# Mutating a minibinder against an HTH marR-type domain-containing protein

The target is an HTH marR-type domain-containing protein from Bacilli.

Target sequence: MNQEELAKIRRFNRDYVLILGILNNSMKDLDYSLTEGRVIFEVGNGSHVIANQLATKLHIDRSYLNRLINKLAKDGLLSKTASESDNRVKILNLTTQGRKALREINHQNDLFTSELFSQFSADERHKIINSMELITNRLL

Starting binder sequence: GVEEIVRRVREYLGEDAARQTERGLYMVDLLGVDADHPAYRRIRELLDKIAETDDPDEFREYVFQLWEAIDDYILYKLFGKEPRRYQ

Here is the predicted structure of the unmutated complex.
Amino acid sequence: MNQEELAKIRRFNRDYVLILGILNNSMKDLDYSLTEGRVIFEVGNGSHVIANQLATKLHIDRSYLNRLINKLAKDGLLSKTASESDNRVKILNLTTQGRKALREINHQNDLFTSELFSQFSADERHKIINSMELITNRLL
Amino acid sequence: GVEEIVRRVREYLGEDAARQTERGLYMVDLLGVDADHPAYRRIRELLDKIAETDDPDEFREYVFQLWEAIDDYILYKLFGKEPRRYQ
Repeated sequence: MNQEELAKIRRFNRDYVLILGILNNSMKDLDYSLTEGRVIFEVGNGSHVIANQLATKLHIDRSYLNRLINKLAKDGLLSKTASESDNRVKILNLTTQGRKALREINHQNDLFTSELFSQFSADERHKIINSMELITNRLL
Repeated sequence: GVEEIVRRVREYLGEDAARQTERGLYMVDLLGVDADHPAYRRIRELLDKIAETDDPDEFREYVFQLWEAIDDYILYKLFGKEPRRYQ
């Protein structure tokens, strides 16, 4: 890669960090770390979520994830149940309280996202969303 | 340095933990150093403890605390969120 391309990517990374802050403004009002918030999102959006698979998806240490899961369970947001086929395998679910927390986060994020994108036409929104999907599909 | 810390994390906790540490420290550097912020000072303190500790249980605990402090710093830099755990 040439230096101009590298510089554009570095600038995007710095600028996109600000965009992430804008799109996730509700995170500043929560008593959860960035990684804990990611766990809540993944458990709430998945089915049959297994801790080992989640650690792989999030690129975090399994023992550390278990510590975070235990804290979230103690806080009443998650529950763990043993798998039918192997009781050492724990299936993760949001509790009623956890689902309420996720809905509140999503609602606040949707309000900010809608306001931010209200200035764009449908064609512009599609281009932006397609670019975001290209980045995530190729780099994740 | 960072390379030595990452090497020690790999030895004690394995490749995934080393990668997690490396990514976190890279993000702290990318977001810019605020040397006087409590979360950044905590990161530095934990790096020193990780460099010096040979007890496996203490080492693992310091690394977990490092990842927590990195999250705190990222939230501060991204959202202006002051970390409550240092109050």

All structures and binding effects described here are computed, not measured.

## 1. R23T, L75M and F79Q

Together, R23T, L75M and F79Q leave predicted affinity about the same. In binder helix 2, threonine loses the arginine's hydrogen bond to the backbone of target H59. In helix 4, M75 touches target M27 and L34, while Q79 replaces aromatic packing with hydrogen bonds to the target backbone at N24 and K28. Gains and losses may cancel, and the starting design remains the parent sequence.

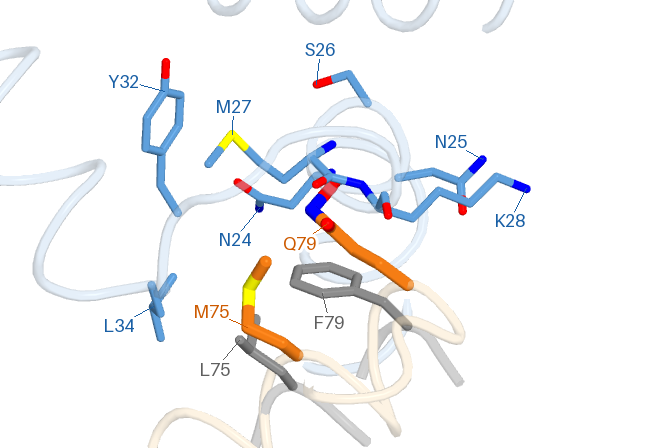
F79Q and L75M near target N24, M27, K28 and L34, with old side chains in gray, new ones in orange and target residues in blue. Each close-up shows one of several predicted models, with close polar atoms joined by dashes; the description keeps to bonds found in a majority of the models.

## 2. Q20Y, F79M and K81W

The combination of Q20Y, F79M and K81W is predicted to weaken binding greatly. In the parent sequence, Q20 of helix 2 hydrogen-bonds to the backbone of target D61, and loop residue K81 to that of target L30 and Y32. Bulky aromatics may disrupt these links, but the mutant cannot be placed reliably on the target, so the cause is uncertain.

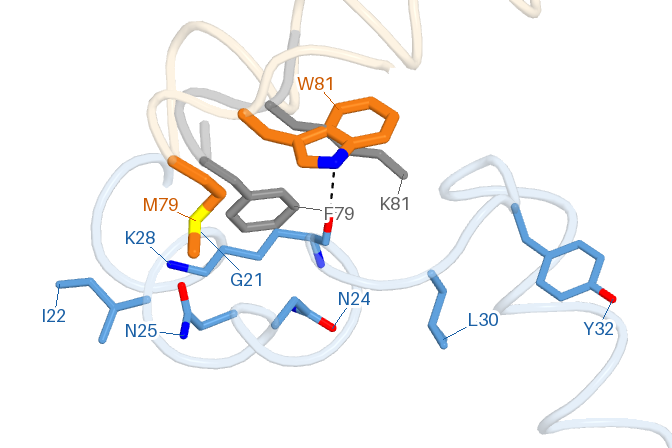
F79M and K81W beside target G21, N24, K28, L30 and Y32.

## 3. L75Q

L75Q alone makes little difference to computed binding and is not kept. Glutamine lies against target S33 and L34 as leucine does, which suggests that this helix 4 position does not need a fully hydrophobic side chain.

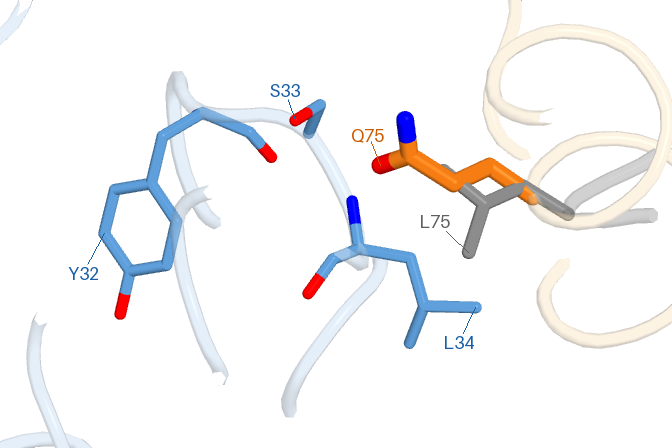
L75Q with target Y32, S33 and L34.

## 4. W67F, L75Q and F79L

With W67F, L75Q and F79L, all in helix 4, predicted affinity rises. The smaller ring at binder position 67 keeps its contact with target Y64 but leaves target D61, which binder A17 now touches. Binder L79 rests on target M27 and K28, whereas phenylalanine covers G21, N24 and M27. Since L75Q alone is neutral, the gain probably involves shrinking one or both aromatics. This mutant becomes the parent sequence.

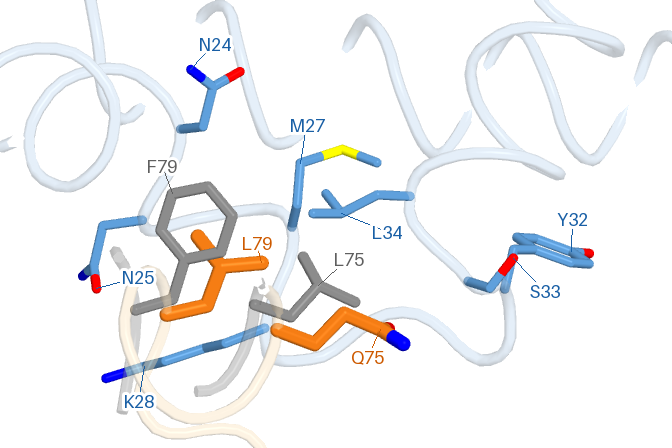
F79L and L75Q among target N24, M27, K28, S33 and L34.

## 5. Q20V, F64Y and R84N

Q20V, F64Y and R84N send computed binding sharply down. Valine cannot make the glutamine's hydrogen bond to target D61, and asparagine in the binder loop cannot keep the salt bridge to target D31. Tyrosine adds a hydroxyl to a helix 4 ring that sits against target S63, Y64 and R67. With no dependable model of the complex, any of these could be responsible.

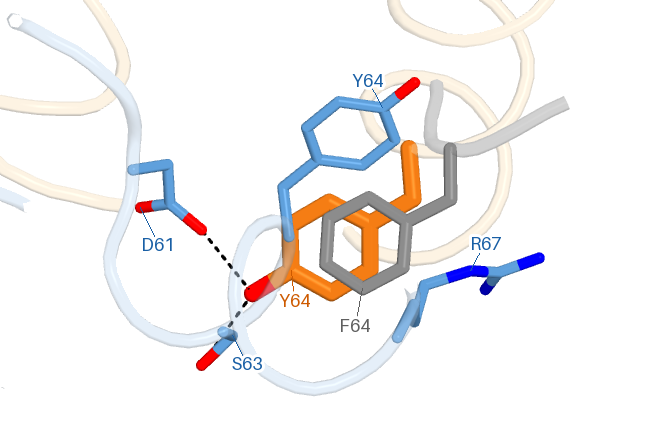
Binder F64Y beside target D61, S63, Y64 and R67.

## 6. R23Y

R23Y leaves predicted affinity essentially unchanged, so the parent sequence stands. The arginine leans on target H59, while tyrosine finds no lasting partner. That arginine contact seems to contribute little.

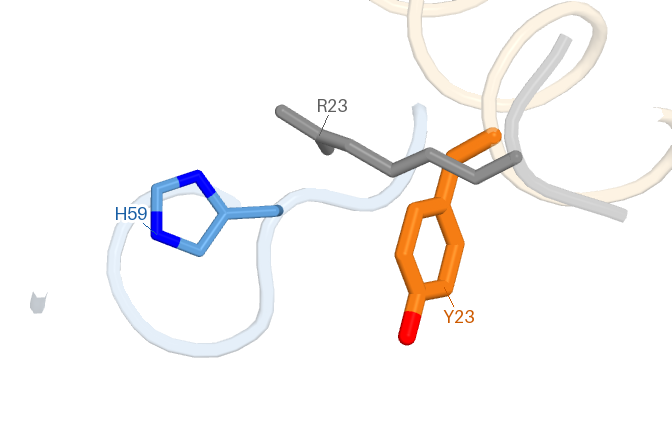
R23Y near target H59.

## 7. R60E, F67M and D71Q

Combining R60E, F67M and D71Q in helix 4 is computed to be highly unfavorable. In the parent sequence, R60 has no persistent target contact, F67 meets target Y64, and D71 hydrogen-bonds to target S33 and T35. Losing the ring or the carboxylate could be costly, but the mutant's placement is too uncertain to tell.

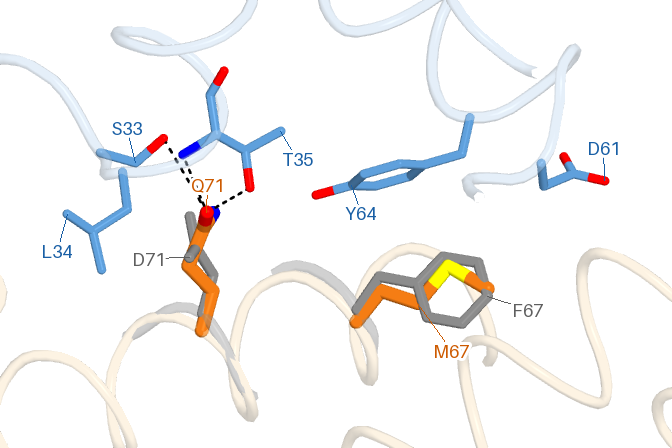
D71Q and F67M with target S33, T35, D61 and Y64.

## 8. M27W

Under the binder mutation M27W, computed binding holds steady. The helix 2 methionine contacts target V17, whereas tryptophan only grazes it, and binder L31 loses its own contact with that valine. The extra bulk appears to add no useful packing and is not carried forward.

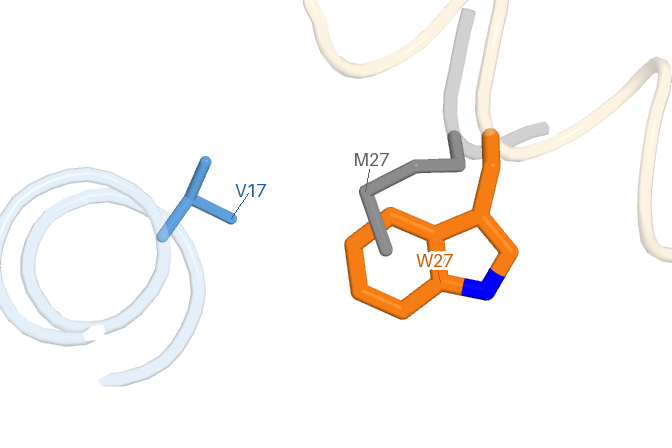
Binder M27W next to target V17.

## 9. D71E

D71E is predicted to strengthen binding. Glutamate keeps the hydrogen bonds to target S33 and T35, fits against both residues and adds a bond to the T35 backbone. Binder Q75 also gains a hydrogen bond to the backbone of target L34. A carboxylate accepts hydrogen bonds well from hydroxyls and backbone amides, and the extra methylene probably brings it within better reach of them. E71 joins the parent sequence.

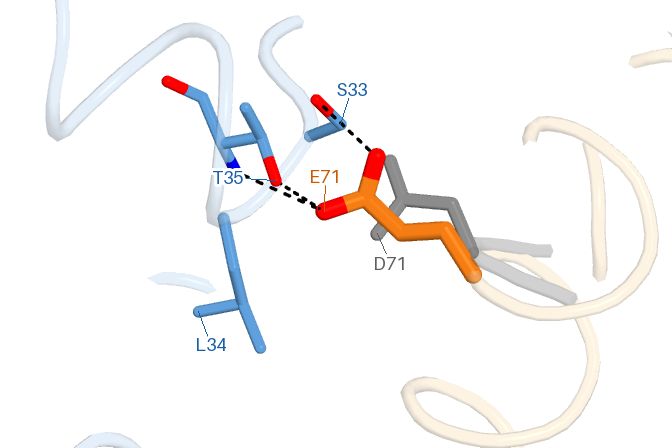
D71E beside target S33, L34 and T35.

## 10. A17I, F64I and E71Q

When A17I, F64I and E71Q are made together, predicted affinity falls steeply. The mutant puts a branched side chain where binder A17 meets target D61, removes the ring facing target Y64 and R67, and neutralizes the carboxylate at target S33 and T35. Each is a plausible cost, but no trustworthy bound structure emerges to distinguish them.

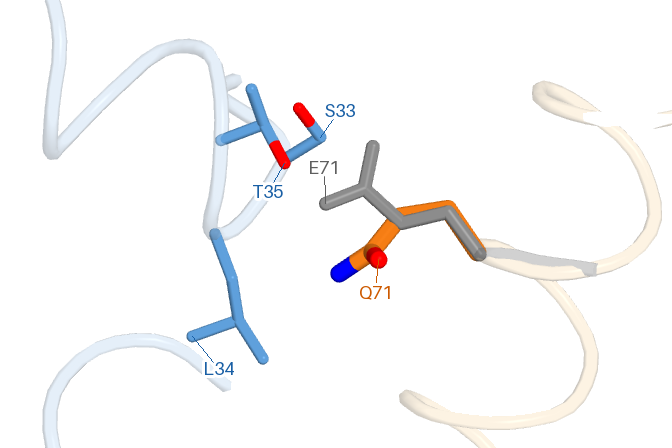
E71Q near target S33, L34 and T35, with the mutant superimposed on the earlier design's bound position.

## 11. R23E, E68D and I74T

For the mutant carrying R23E, E68D and I74T, predicted affinity increases. Binder E23 hydrogen-bonds to the side chain of target H59, where arginine bonds to the backbone. In helix 4, D68 trades packing against target Y64 and a salt bridge with target R67 for a hydrogen bond to that tyrosine. Binder position 74 has no regular contact before or after.

Histidine and tyrosine can both donate hydrogen bonds to carboxylates, so the new pairings may explain the gain, though no mutation is isolated. All three enter the parent sequence.

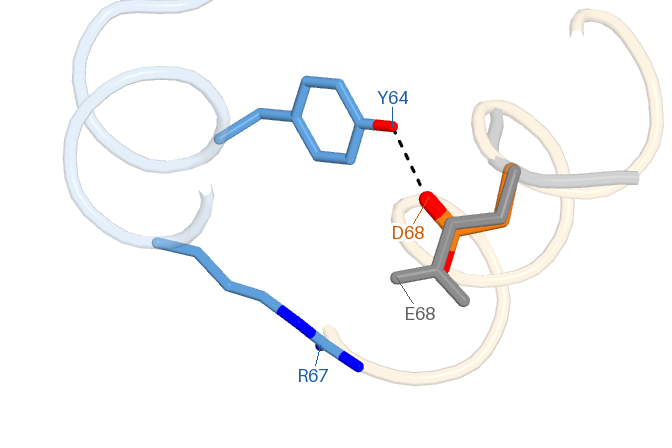
E68D with target Y64 and R67.

## 12. A17H

A17H, in helix 2, lowers predicted affinity by a wide margin. Histidine keeps the alanine's contact with target D61 and even adds a hydrogen bond. However, binder D16 now lies near that same acidic residue, and binder L79 and K81 lose links to target G21 and M27, respectively. The larger side chain may shift the binder, with charge repulsion and lost contacts outweighing the new bond.

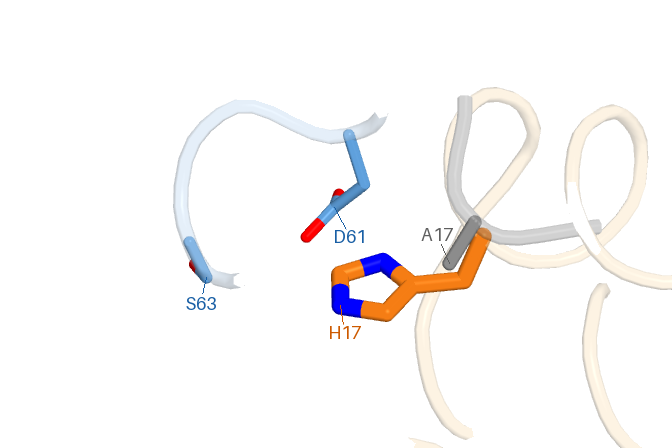
A17H beside target D61 and S63.

## 13. Q20V, F64M and Q75W

With Q20V, F64M and Q75W, computed binding goes far down. The mutations remove the amide that bonds to target D61, take the ring away from target Y64 and R67, and put a large indole where glutamine meets target S33 and L34. Lost contacts or crowding may be at fault, but the modelled complex is too doubtful to say.

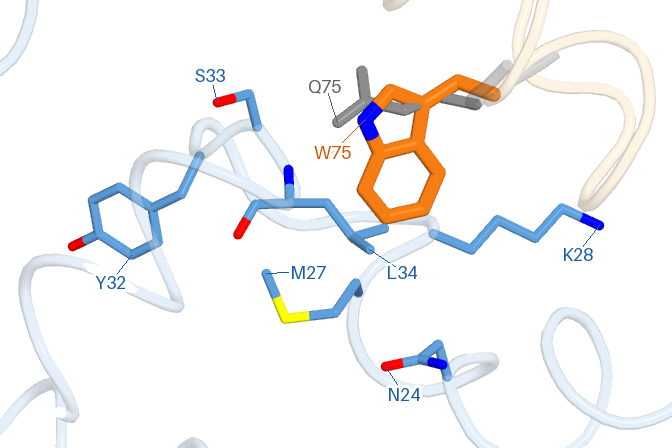
Q75W among target M27, K28, Y32, S33 and L34.

## 14. E23R, D68E and L79F

Restoring three starting residues through E23R, D68E and L79F is predicted to weaken binding. Binder R23 returns to the backbone of target H59, and binder E68 regains its salt bridge with target R67 but loses the hydrogen bond to target Y64. Phenylalanine covers most of the leucine's patch, missing target G21. The result supports E23, D68 and L79 as a group, and they stay.

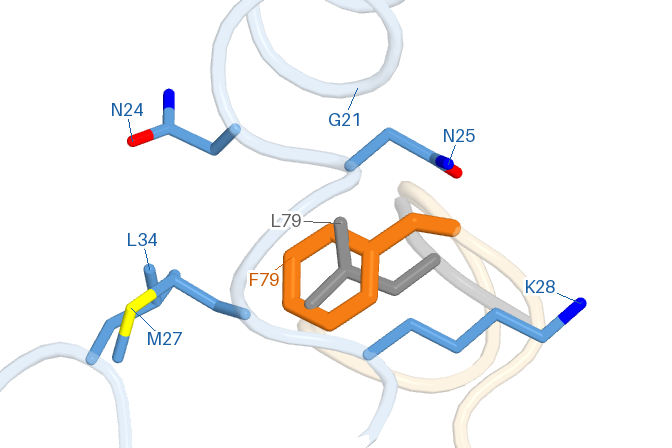
L79F with target G21, N24, M27, K28 and L34.

## 15. F67Y

F67Y is computed to be roughly neutral. Either ring lies against target Y64, and the added hydroxyl finds no partner on the target. Elsewhere, binder E71 gains a backbone hydrogen bond while binder L78, L79 and K81 give up some contact. The parent sequence keeps phenylalanine.

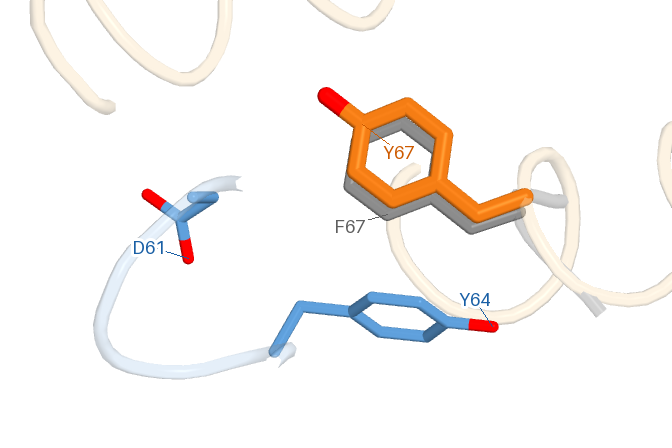
F67Y near target D61 and Y64.

## 16. L31K

L31K, in helix 2, causes a large decrease in predicted affinity. The leucine only brushes target V17, and the mutant has no reliable bound arrangement, so the contacts do not explain the size of the loss. One possibility is that lysine is poorly suited to lying near that valine and the target's positively charged R14.

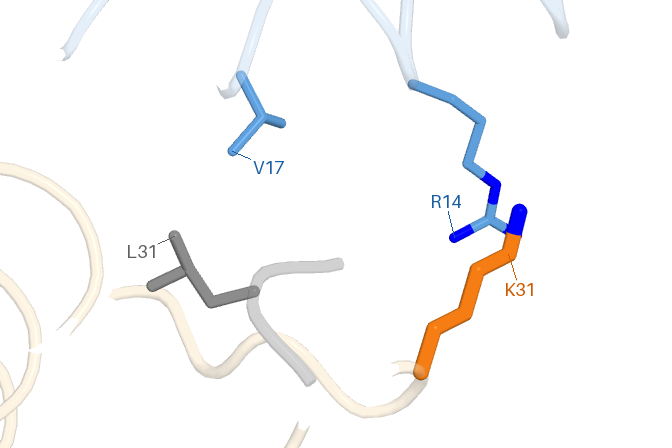
L31K near target R14 and V17, with the mutant overlaid on the earlier design's bound position.

## 17. Q20E, E61D and D68E

The set Q20E, E61D and D68E is computed to be strongly unfavorable. Local contacts give little hint of why: binder E20 still meets target I60 and D61, and binder positions 61 and 68 both form salt bridges with target R67. The new negative charge beside target D61 may be repulsive. The binder also loses its hydrogen bonds to target H59 and Y64.

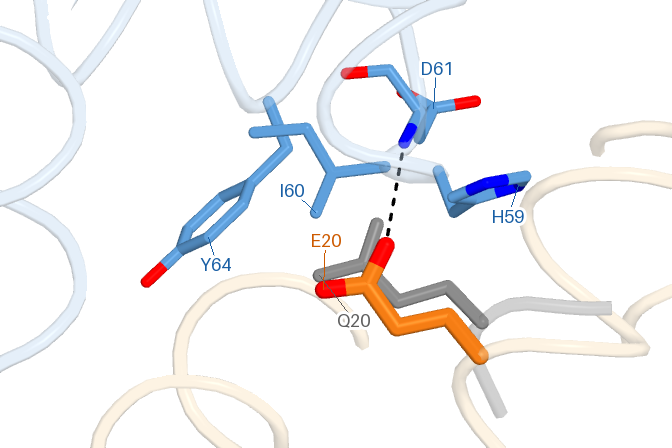
Q20E with target H59, I60, D61 and Y64.

## 18. E71I

E71I is predicted to weaken binding severely. Isoleucine touches target Y64 but loses all of the glutamate's contacts with target S33 and T35. A hydrocarbon side chain cannot accept hydrogen bonds, and this single mutation suggests that those bonds are central to the interface.

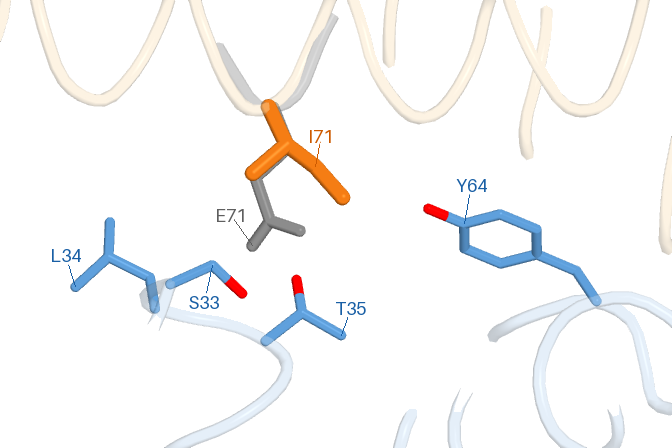
E71I beside target S33, L34, T35 and Y64.

## 19. L79T

After L79T, predicted affinity falls sharply. Leucine spans target G21, N24, M27, K28 and L34, whereas threonine reaches only N24. Binder Q75, L78 and K81 lose contacts too. Threonine is probably too short to fill this patch, and the parent sequence retains leucine.

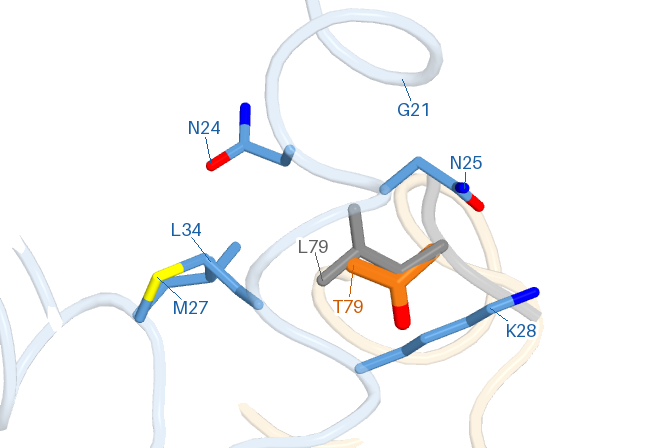
L79T among target G21, N24, M27, K28 and L34.

## The final design and what the target wants

The best design is mutant 11, which carries R23E, W67F, E68D, D71E, I74T, L75Q and F79L. Its predicted affinity is far higher than that of the starting binder.

Final binder sequence: GVEEIVRRVREYLGEDAARQTEEGLYMVDLLGVDADHPAYRRIRELLDKIAETDDPDEFREYVFQLFDAIEDYTQYKLLGKEPRRYQ

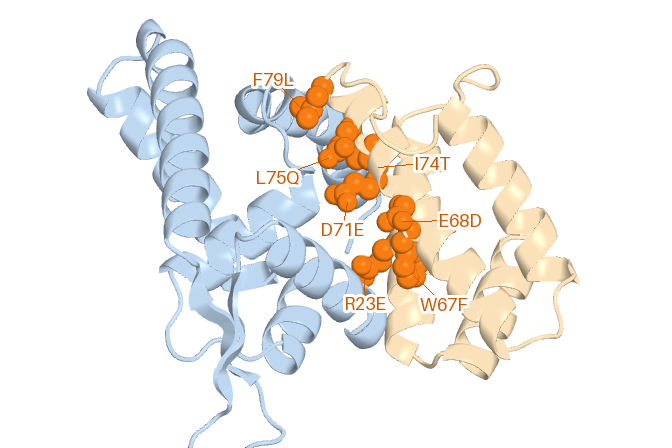
The final complex, with the target in pale blue, the binder in pale orange and side chains that differ from the start as orange spheres.

The predictions favor an interface carried mainly by binder helix 4. The clearest preferences are glutamate at position 71, bonding to target S33 and T35, and a side chain at 79 long enough to reach target N24 and K28, with leucine in the best design. Next to it, binder L78 covers target V17, L20 and G21, and loop residue K81 bonds to the target backbone. Binder position 75 accepts leucine or glutamine.

Around target Y64 and R67, the favored binder has phenylalanine at 64, phenylalanine or tyrosine at 67, and the acids E61 and D68. In helix 2, it has a small A17 and a neutral, polar Q20 near target D61, with E23 facing target H59. Support for binder Q20, E23, E61, F64, D68 and K81 comes from combined mutations and is less certain.

The predictions argue against isoleucine at binder position 71, threonine at 79, histidine at 17 and lysine at 31. Every mutant that replaces binder Q20 or F64, or puts glutamine at 71, also fares far worse, although each carries other mutations too.